# Side-chain swaps in an antibody Fv against a DUF3253 protein

The target was a DUF3253 domain-containing protein from Methylovirgula sp. 4M-Z18.

Target sequence: MDDILIAMCADVGAEKTIDPIAAAKAAGEARGGDELAWRSLLTEVRQTAVGLARQGKLVIYRKGKPADPDDFRGVYRIGLPRSE

Starting Fv, with VH and VL each numbered sequentially: VH: QVQLTESGPGLVAPSQSLSITCTVSGFSLTSSMFHWVRQPPGKGLEWLVVIYMDGEKSYNSALKSRLSISKDNSKSQVFLKMNSLQTDDTAMYYCARQWPGSYWGQGTTLTVSS VL: DIELTQSPATLSVTPGDSVSLSCRASQSVYKVLHWYQQKSHESPRLLIKYATTLVSGIPSRFSGSGSGTDFTLSINSVETEDFGMYFCQQSLSSTTTFGGGTKLEIK

Predicted complex (target, then binder):
């Protein structure tokens, strides 16, 4: 899961973010699941994104701004750390 | 202004241990991950270890048994230890911050010689 | 570990030439590959992040391309301050690695 999230974020570039649903769909396809397999992966995507954000490898974004990986709710996106 | 400054012993005898400090200014250690990288004279860069924002670590697999890394967030310091030094551990040792931005210290030279 | 092989080891050019430096990974690193410059007696400087993104403050004559296993750093019209060492780095895996470097020297 880690590699998939990092790779997808790198592919869209630092100025863009990915949707957790798109990440779950990509992971479901990579694991040979059917087109509905992604539904069971959403919790794993969130947990993986939180872990990578705690490490500083990725950033959780809410409303276009970085969010605290330990204290966020609702709709979120995932992206690369942006430049200073 | 972000700055990283390495300080170390300079000259160490074989079989002894290395202890190097990276002192960081201009930001909090909790906002970045930190690397140690070395460069033998006239050679390329060799990554040694990273300490992540949450304190988790990853090591160069060939050197893992001899390396340790730690940080003190209140002192803005990152520490590298390396045991059982040999002459081929002679190198420039850098600390580096990957994100946000890329910052490297000026490096500190370690010479391992009897 | 993911090995990075840089070629050529040395590239001798005249100022004004355009050049390309190669980095090949032993397995796919997607776009999670970065390029550094190191001039004599200096610390490395990040030029390109994530294969293609030019770092702020780096001259536009530098560009990066590639994904997967094959990557290229291009310098359009080399200037005298560009001579030095160039390294690629992958940070996809938890054990990040550097390539062996390419020396860019004056002919």
């Amino acid at each position: 899961m880690d590699d998939i999230l990092i790779a997808m974020c790198a592919d869209v570039g630092a100025e863009k973010t990915i949707d957790p649903i798109a990440a779950a769909k990509a992971a479901g396809e990579a694991r040979g699941g059917d087109e509905l397999a992604w539904r069971s992966l959403l919790t794993e995507v969130r947990q993986t994104a939180v872990g990578l954000a705690r490490q500083g490898k990725l950033v959780i974004y809410r409303k276009g701004k970085p969010a605290d990986p330990d204290d966020f709710r609702g709709v979120y996106r995932i992206g690369l750390p942006r430049s200073e | 202004q972000v700055q990283l400054t390495e300080s170390g012993p300079g000259l160490v005898a074989p079989s002894q241990s290395l202890s190097i400090t990276c002192t960081v200014s201009g930001f909090s250690l909790t906002s970045s991950m930190f690397h140690w990288v070395r460069q033998p004279p006239g050679k390329g860069l060799e990554w040694l270890v990273v300490i992540y924002m949450d304190g988790e670590k990853s090591y160069n697999s060939a050197l893992k048994s001899r390396l340790s890394i730690s940080k003190d967030n209140s002192k803005s310091q990152v520490f590298l230890k390396m045991n059982s030094l040999q002459t081929d551990d002679t190198a420039m040792y850098y600390c580096a911050r990957q994100w946000p931005g890329s910052y490297w210290g000026q490096g500190t030279t370690l010479t391992v010689s009897s | 570990d993911i090995e990075l092989t840089q070629s050529p080891a040395t590239l001798s050019v005249t100022p004004g030439d355009s050049v390309s430096l190669s980095c090949r990974a032993s397995q796919s690193v997607y776009k999670v590959l970065h390029w550094y410059q190191q001039k004599s007696h200096e610390s490395p400087r990040l030029l390109i992040k994530y294969a293609t993104t030019l770092v702020s403050g780096i001259p536009s004559r530098f560009s990066g391309s590639g994904s997967g296993t094959d990557f290229t750093l291009s310098i359009n019209s080399v200037e005298t301050e560009d001579f030095g060492m160039y390294f690629c780095q992958q940070s996809l895996s938890s054990t990040t690695t550097f390539g062996g470097g390419t020396k860019l020297e004056i002919k």

All structures and outcomes described here were computed predictions, not measurements.

## Round 1

Predicted affinity fell sharply with VH M53Q+W99V+P100N. In the starting design, Met53 in CDR-H2 lay against target Gln55 and Gly56, its backbone hydrogen-bonded to that of Gln55. In CDR-H3, Trp99 covered target Pro81 and Pro100 met target Glu84. The variant could not be placed reliably, and no single swap could be blamed.

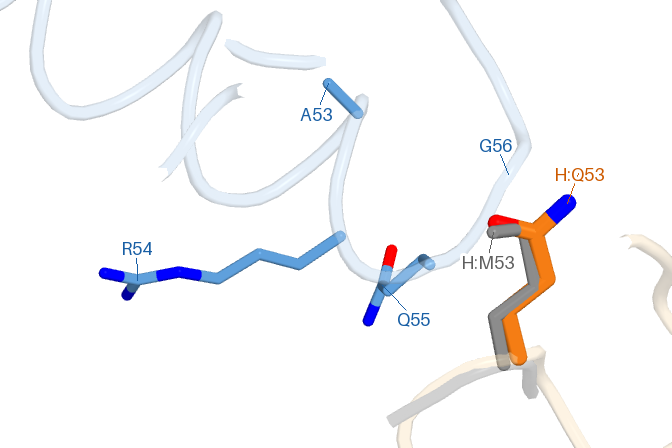
VH M53Q beside target Ala53 to Gly56, with the old side chain gray, the new one orange and target residues blue. Only one of the repeated predictions is pictured each time, with dashes for its possible hydrogen bonds; the text follows the consensus of the predictions, so the two can differ.

## Round 2

VL L92R was predicted to weaken binding greatly. Leu92 in CDR-L3 had rested against Asp3 and Ile6 on a target helix, whereas arginine gave no dependable complex. Although it might have paired with Asp3, its long, charged side chain was probably a poor partner for the nonpolar Ile6.

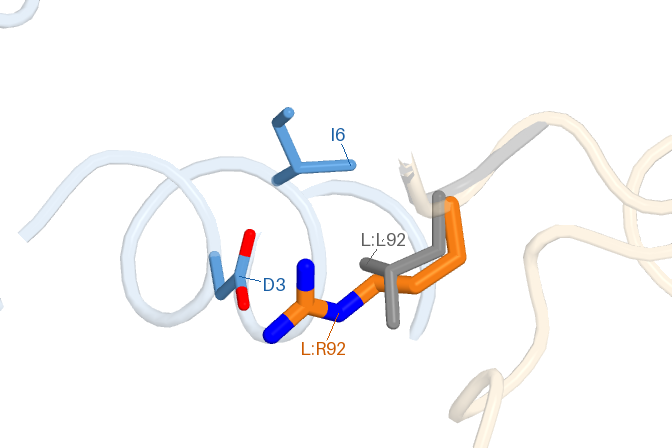
VL L92R near target Asp3 and Ile6, overlaid on the earlier pose.

## Round 3

With VH W99Y and VL L92I, predicted affinity rose, and this variant became the baseline. Ile92 preserved leucine's packing against target Asp3 and Ile6. The smaller Tyr99 gave up tryptophan's contact with target Pro81 and only grazed target Lys57, so the contacts offered no clear reason for the gain.

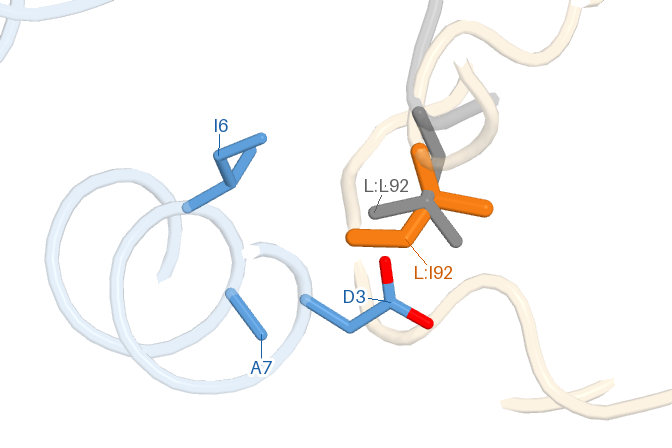
VL L92I with target Asp3, Ile6 and Ala7.

## Round 4

The VH M33N+Y52Q+M53H variant was expected to be a much weaker binder. Met33 in CDR-H1, together with Tyr52 and Met53 in CDR-H2, had enclosed target Gln55, Gly56 and Lys57. No convincing arrangement emerged with the polar replacements, perhaps because they offered that stretch too little nonpolar surface.

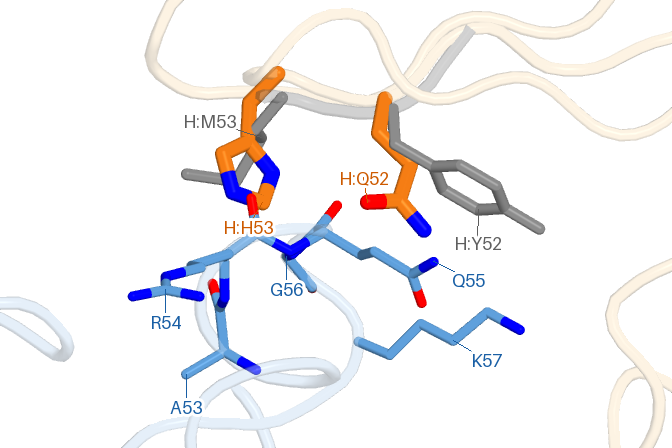
VH M53H and Y52Q near target Ala53 to Lys57, overlaid on the earlier pose.

## Round 5

VH D54N was predicted to strengthen binding and was carried into the baseline. Like aspartate, Asn54 made a backbone hydrogen bond with target Arg54 and packed against it and Gln55. The unchanged contacts left the gain unexplained, although a neutral amide may have been cheaper to shield from water than a carboxylate lacking a salt bridge.

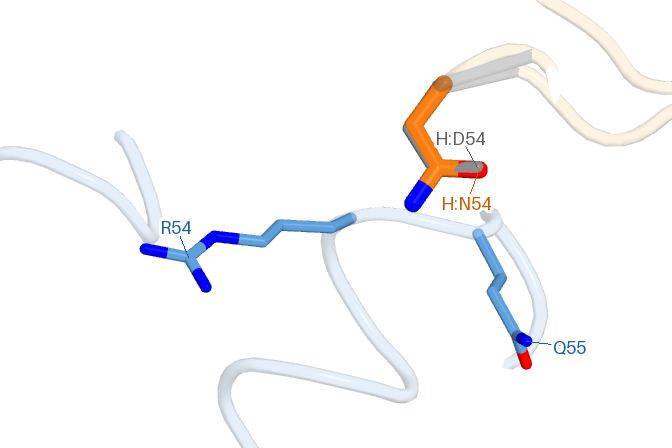
VH D54N with target Arg54 and Gln55.

## Round 6

VL Y30V+Y50H+I92S proved far inferior by the score. Tyr30 in CDR-L1 had covered target Ala7, Tyr50 in CDR-L2 had spanned target Ala10 and Leu80, and Ile92 had met target Asp3 and Ile6. Shrinking all three plausibly stripped the cover from this largely hydrophobic patch, and the binding geometry became uncertain.

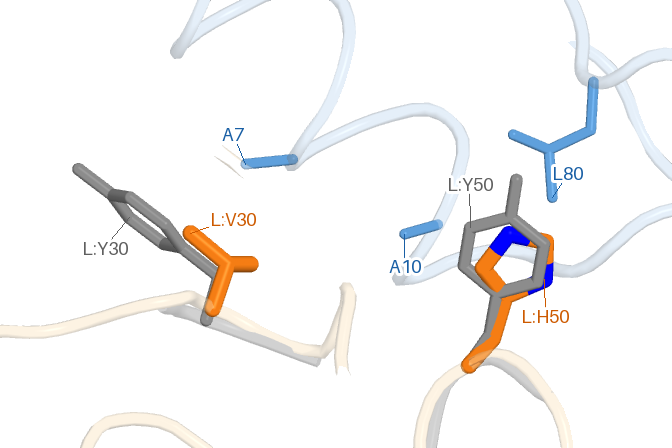
VL Y50H and Y30V near target Ala7, Ala10 and Leu80, overlaid on the earlier pose.

## Round 7

Combining VH N54Y with VL Y50M lowered predicted affinity steeply. No trustworthy complex remained to inspect. Tyrosine may have been too bulky where Asn54 had adjoined target Arg54 and Gln55, or flexible methionine may have replaced Tyr50's ring poorly against target Ala10 and Leu80.

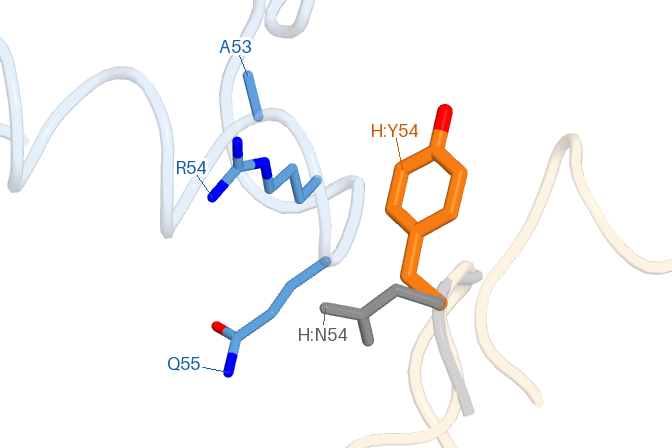
VH N54Y near target Ala53, Arg54 and Gln55, overlaid on the earlier pose.

## Round 8

On its own, VH Y52P was predicted to weaken binding severely. Tyr52 had packed against target Gln55 and Lys57, and with proline the Fv found no well-defined placement. Proline removed the aromatic surface and may also have distorted the adjacent CDR-H2 backbone that hydrogen-bonded to the target.

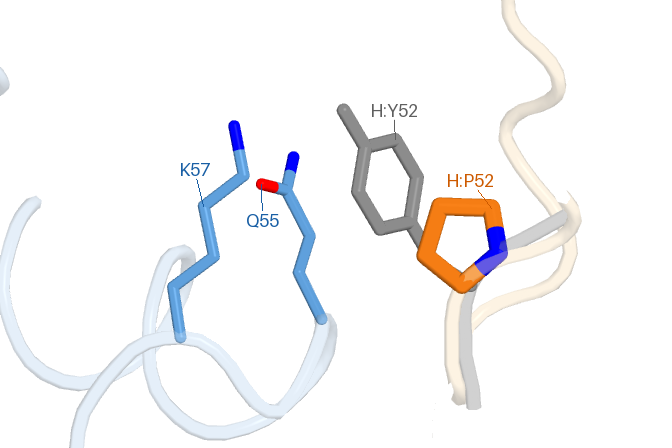
VH Y52P with target Gln55 and Lys57.

## Round 9

VH M53R with VL Y30F left predicted affinity about level, and the baseline stood. Arg53 retained methionine's backbone hydrogen bond to target Gln55 and its packing against Gln55 and Gly56. Phe30 still covered target Ala7, suggesting that the ring mattered more than the tyrosine hydroxyl.

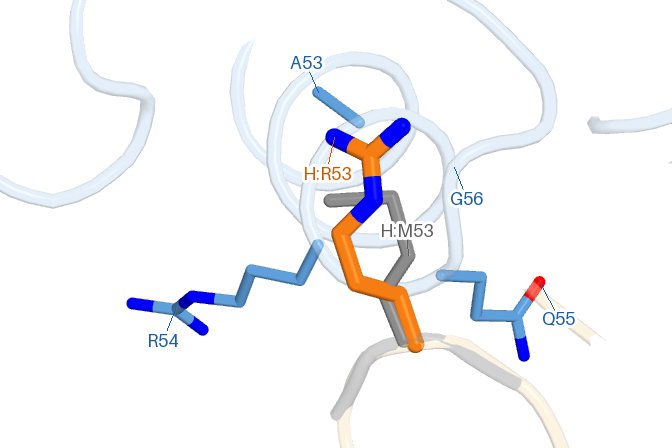
VH M53R with target Ala53 to Gly56.

## Round 10

The reversion VL I92L was essentially equivalent by the score, so isoleucine stayed. Both isomers packed against target Asp3 and Ile6, as suited similarly sized aliphatic side chains. This suggested that the gain in round 3 owed more to VH W99Y, although the background had since changed.

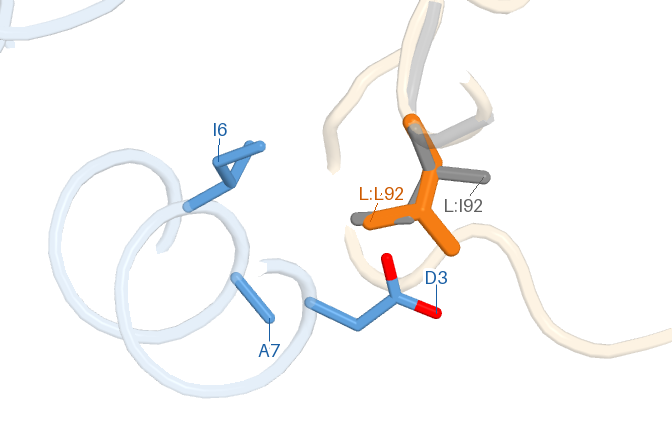
VL I92L with target Asp3, Ile6 and Ala7.

## Round 11

Predicted affinity hardly moved with VH M33I+M53I+G101D, which was not retained. The isoleucines reproduced the methionines' contacts across target Gln55 to Lys57. In CDR-H3, Asp101 hydrogen-bonded to target Ser83, where glycine had made no lasting contact. VH Tyr99 also reached target Pro81, and VH Pro100 met Pro81 and Arg82, but the enlarged interface brought no net advantage.

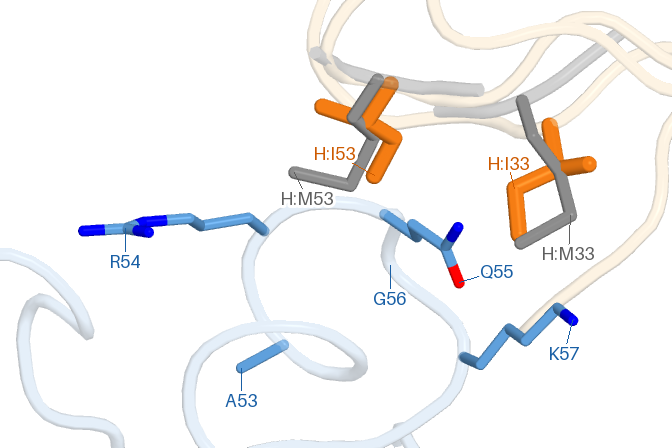
VH M53I and M33I with target Ala53 to Lys57.

## Round 12

VL I92K was expected to make a far weaker binder. Lys92 formed a salt bridge with target Asp3 but abandoned Ile6. VL Val32 also lost target Ile6, and VL Tyr50 lost target Ala10, while VL Lys31 gained Ala10 and VH Tyr99 gained target Pro81. As with arginine in round 2, a charge apparently could not substitute for hydrophobic packing here.

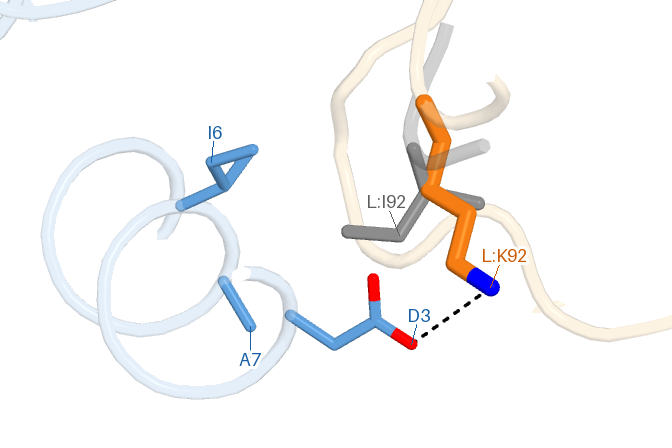
VL I92K with target Asp3, Ile6 and Ala7.

## Round 13

A large fall in predicted affinity followed VH Y52W with VL V32L+Y50D. The complex could not be modelled with confidence. The larger Trp52 and Leu32 may have crowded target Gln55 and Lys57 or target Ile6, respectively, while Asp50 put a charge where a ring had met target Ala10 and Leu80.

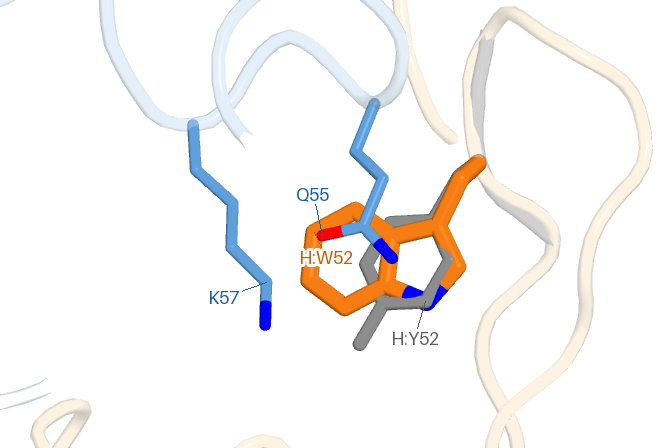
VH Y52W near target Gln55 and Lys57, overlaid on the earlier pose.

## Round 14

By the score, VH M53V+N54D+P100K was greatly inferior. Val53 kept its backbone bond and packing with target Gln55 but no longer reached Gly56, and Asp54 matched asparagine's contacts. Lys100 touched target Glu84, where the baseline's proline had no stable contact, and VL Lys49 hydrogen-bonded to target Ser83. These additions seemingly failed to offset the shorter side chain and restored aspartate.

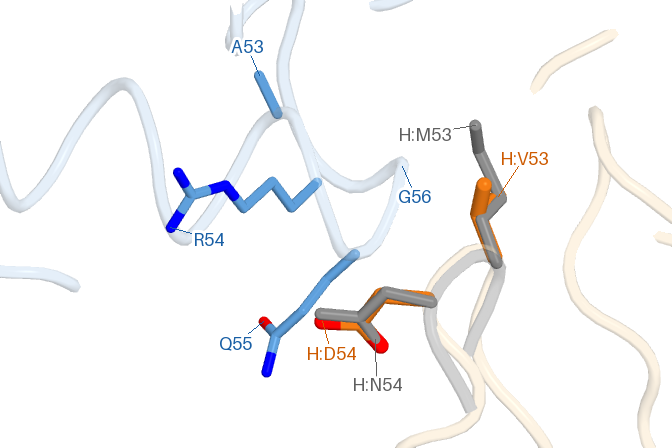
VH M53V+N54D with target Ala53 to Gly56.

## Round 15

VH M53I+N54D was predicted to weaken binding. Both positions kept their backbone bonds and packing along target Arg54 to Gly56, and VL Lys31 even gained a salt bridge with target Asp11. The contacts did not account for the decline, but it agreed with the preference for asparagine in round 5.

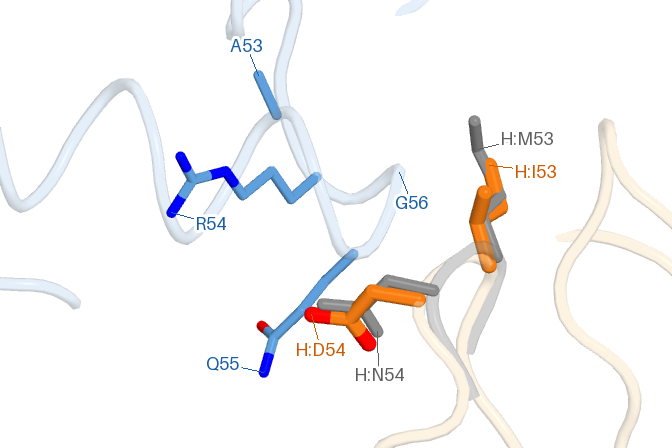
VH M53I+N54D with target Ala53 to Gly56.

## Round 16

With VH N54Y and VL Y30F+I92F, predicted affinity fell heavily. No credible placement was found. Since Phe30 had appeared tolerable in round 9, the likelier causes were the bulky rings replacing Asn54 beside target Arg54 and Gln55, and Ile92 beside target Asp3 and Ile6.

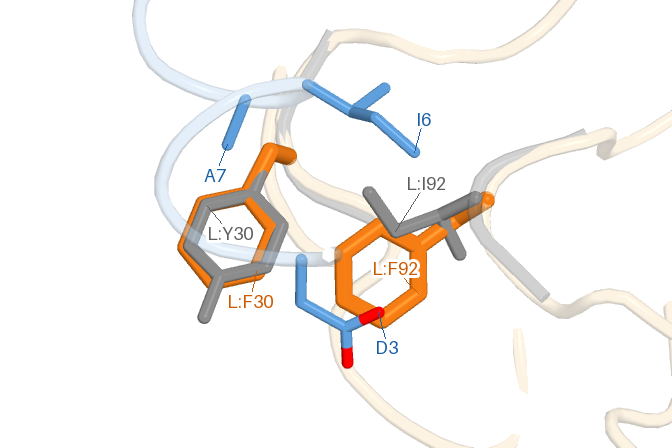
VL I92F and Y30F near target Asp3, Ile6 and Ala7, overlaid on the earlier pose.

## Round 17

VH M53R+Y99V with VL T96Y was expected to give a stronger binder and became the baseline. Arg53 kept methionine's contacts and added a hydrogen bond to the backbone of target Ala53. Val99 lost tyrosine's faint contact with target Lys57, which Tyr96 in CDR-L3 now brushed, unlike the threonine before it. VH Gln98 gained a hydrogen bond to the target's Gly56 backbone, and VL Ser94 one to Lys57. The swaps may have jointly reseated the loops, and none could be credited alone.

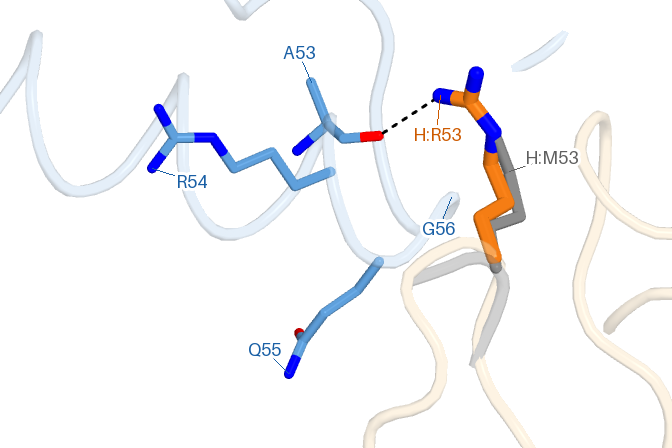
VH M53R with target Ala53 to Gly56.

## The final design and the target's preferences

The round 17 design was the best overall, with a confidently modelled interface and far higher predicted affinity than the start. It carried VH M53R+D54N+W99V and VL L92I+T96Y.

Final Fv: VH: QVQLTESGPGLVAPSQSLSITCTVSGFSLTSSMFHWVRQPPGKGLEWLVVIYRNGEKSYNSALKSRLSISKDNSKSQVFLKMNSLQTDDTAMYYCARQVPGSYWGQGTTLTVSS VL: DIELTQSPATLSVTPGDSVSLSCRASQSVYKVLHWYQQKSHESPRLLIKYATTLVSGIPSRFSGSGSGTDFTLSINSVETEDFGMYFCQQSISSTYTFGGGTKLEIK

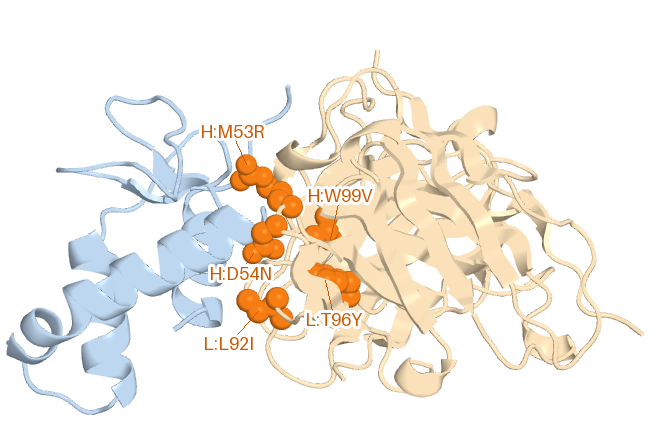
The final complex, with the target pale blue, the binder pale orange and side chains differing from the start as orange spheres.

Along target Ala53 to Lys57, the predictions favored backbone hydrogen bonds from VH positions 53 and 54, with a side chain reaching Gly56 at 53 and neutral asparagine at 54. VH Tyr52 and an aliphatic residue at VH 33 supplied packing, while VH Glu56, VH Gln98 and VL Ser94 added hydrogen bonds. A large aromatic at VH 99 appeared dispensable.

Across target Ile6, Ala7, Ala10 and Leu80, the predictions favored nonpolar cover from VL: isoleucine or leucine at 92, Val32, an aromatic ring at 30 and Tyr50.

The clearest changes to avoid were a positive charge at VL 92 and proline or other loss of packing at VH 52, along with the milder penalty of aspartate at VH 54. Tyrosine at VH 54 and replacements of VL Tyr50 fared badly too, though they were tested only in combinations. Variants that added contacts with target Arg82 to Glu84, or salt bridges to target Asp3 or Asp11, showed no predicted benefit.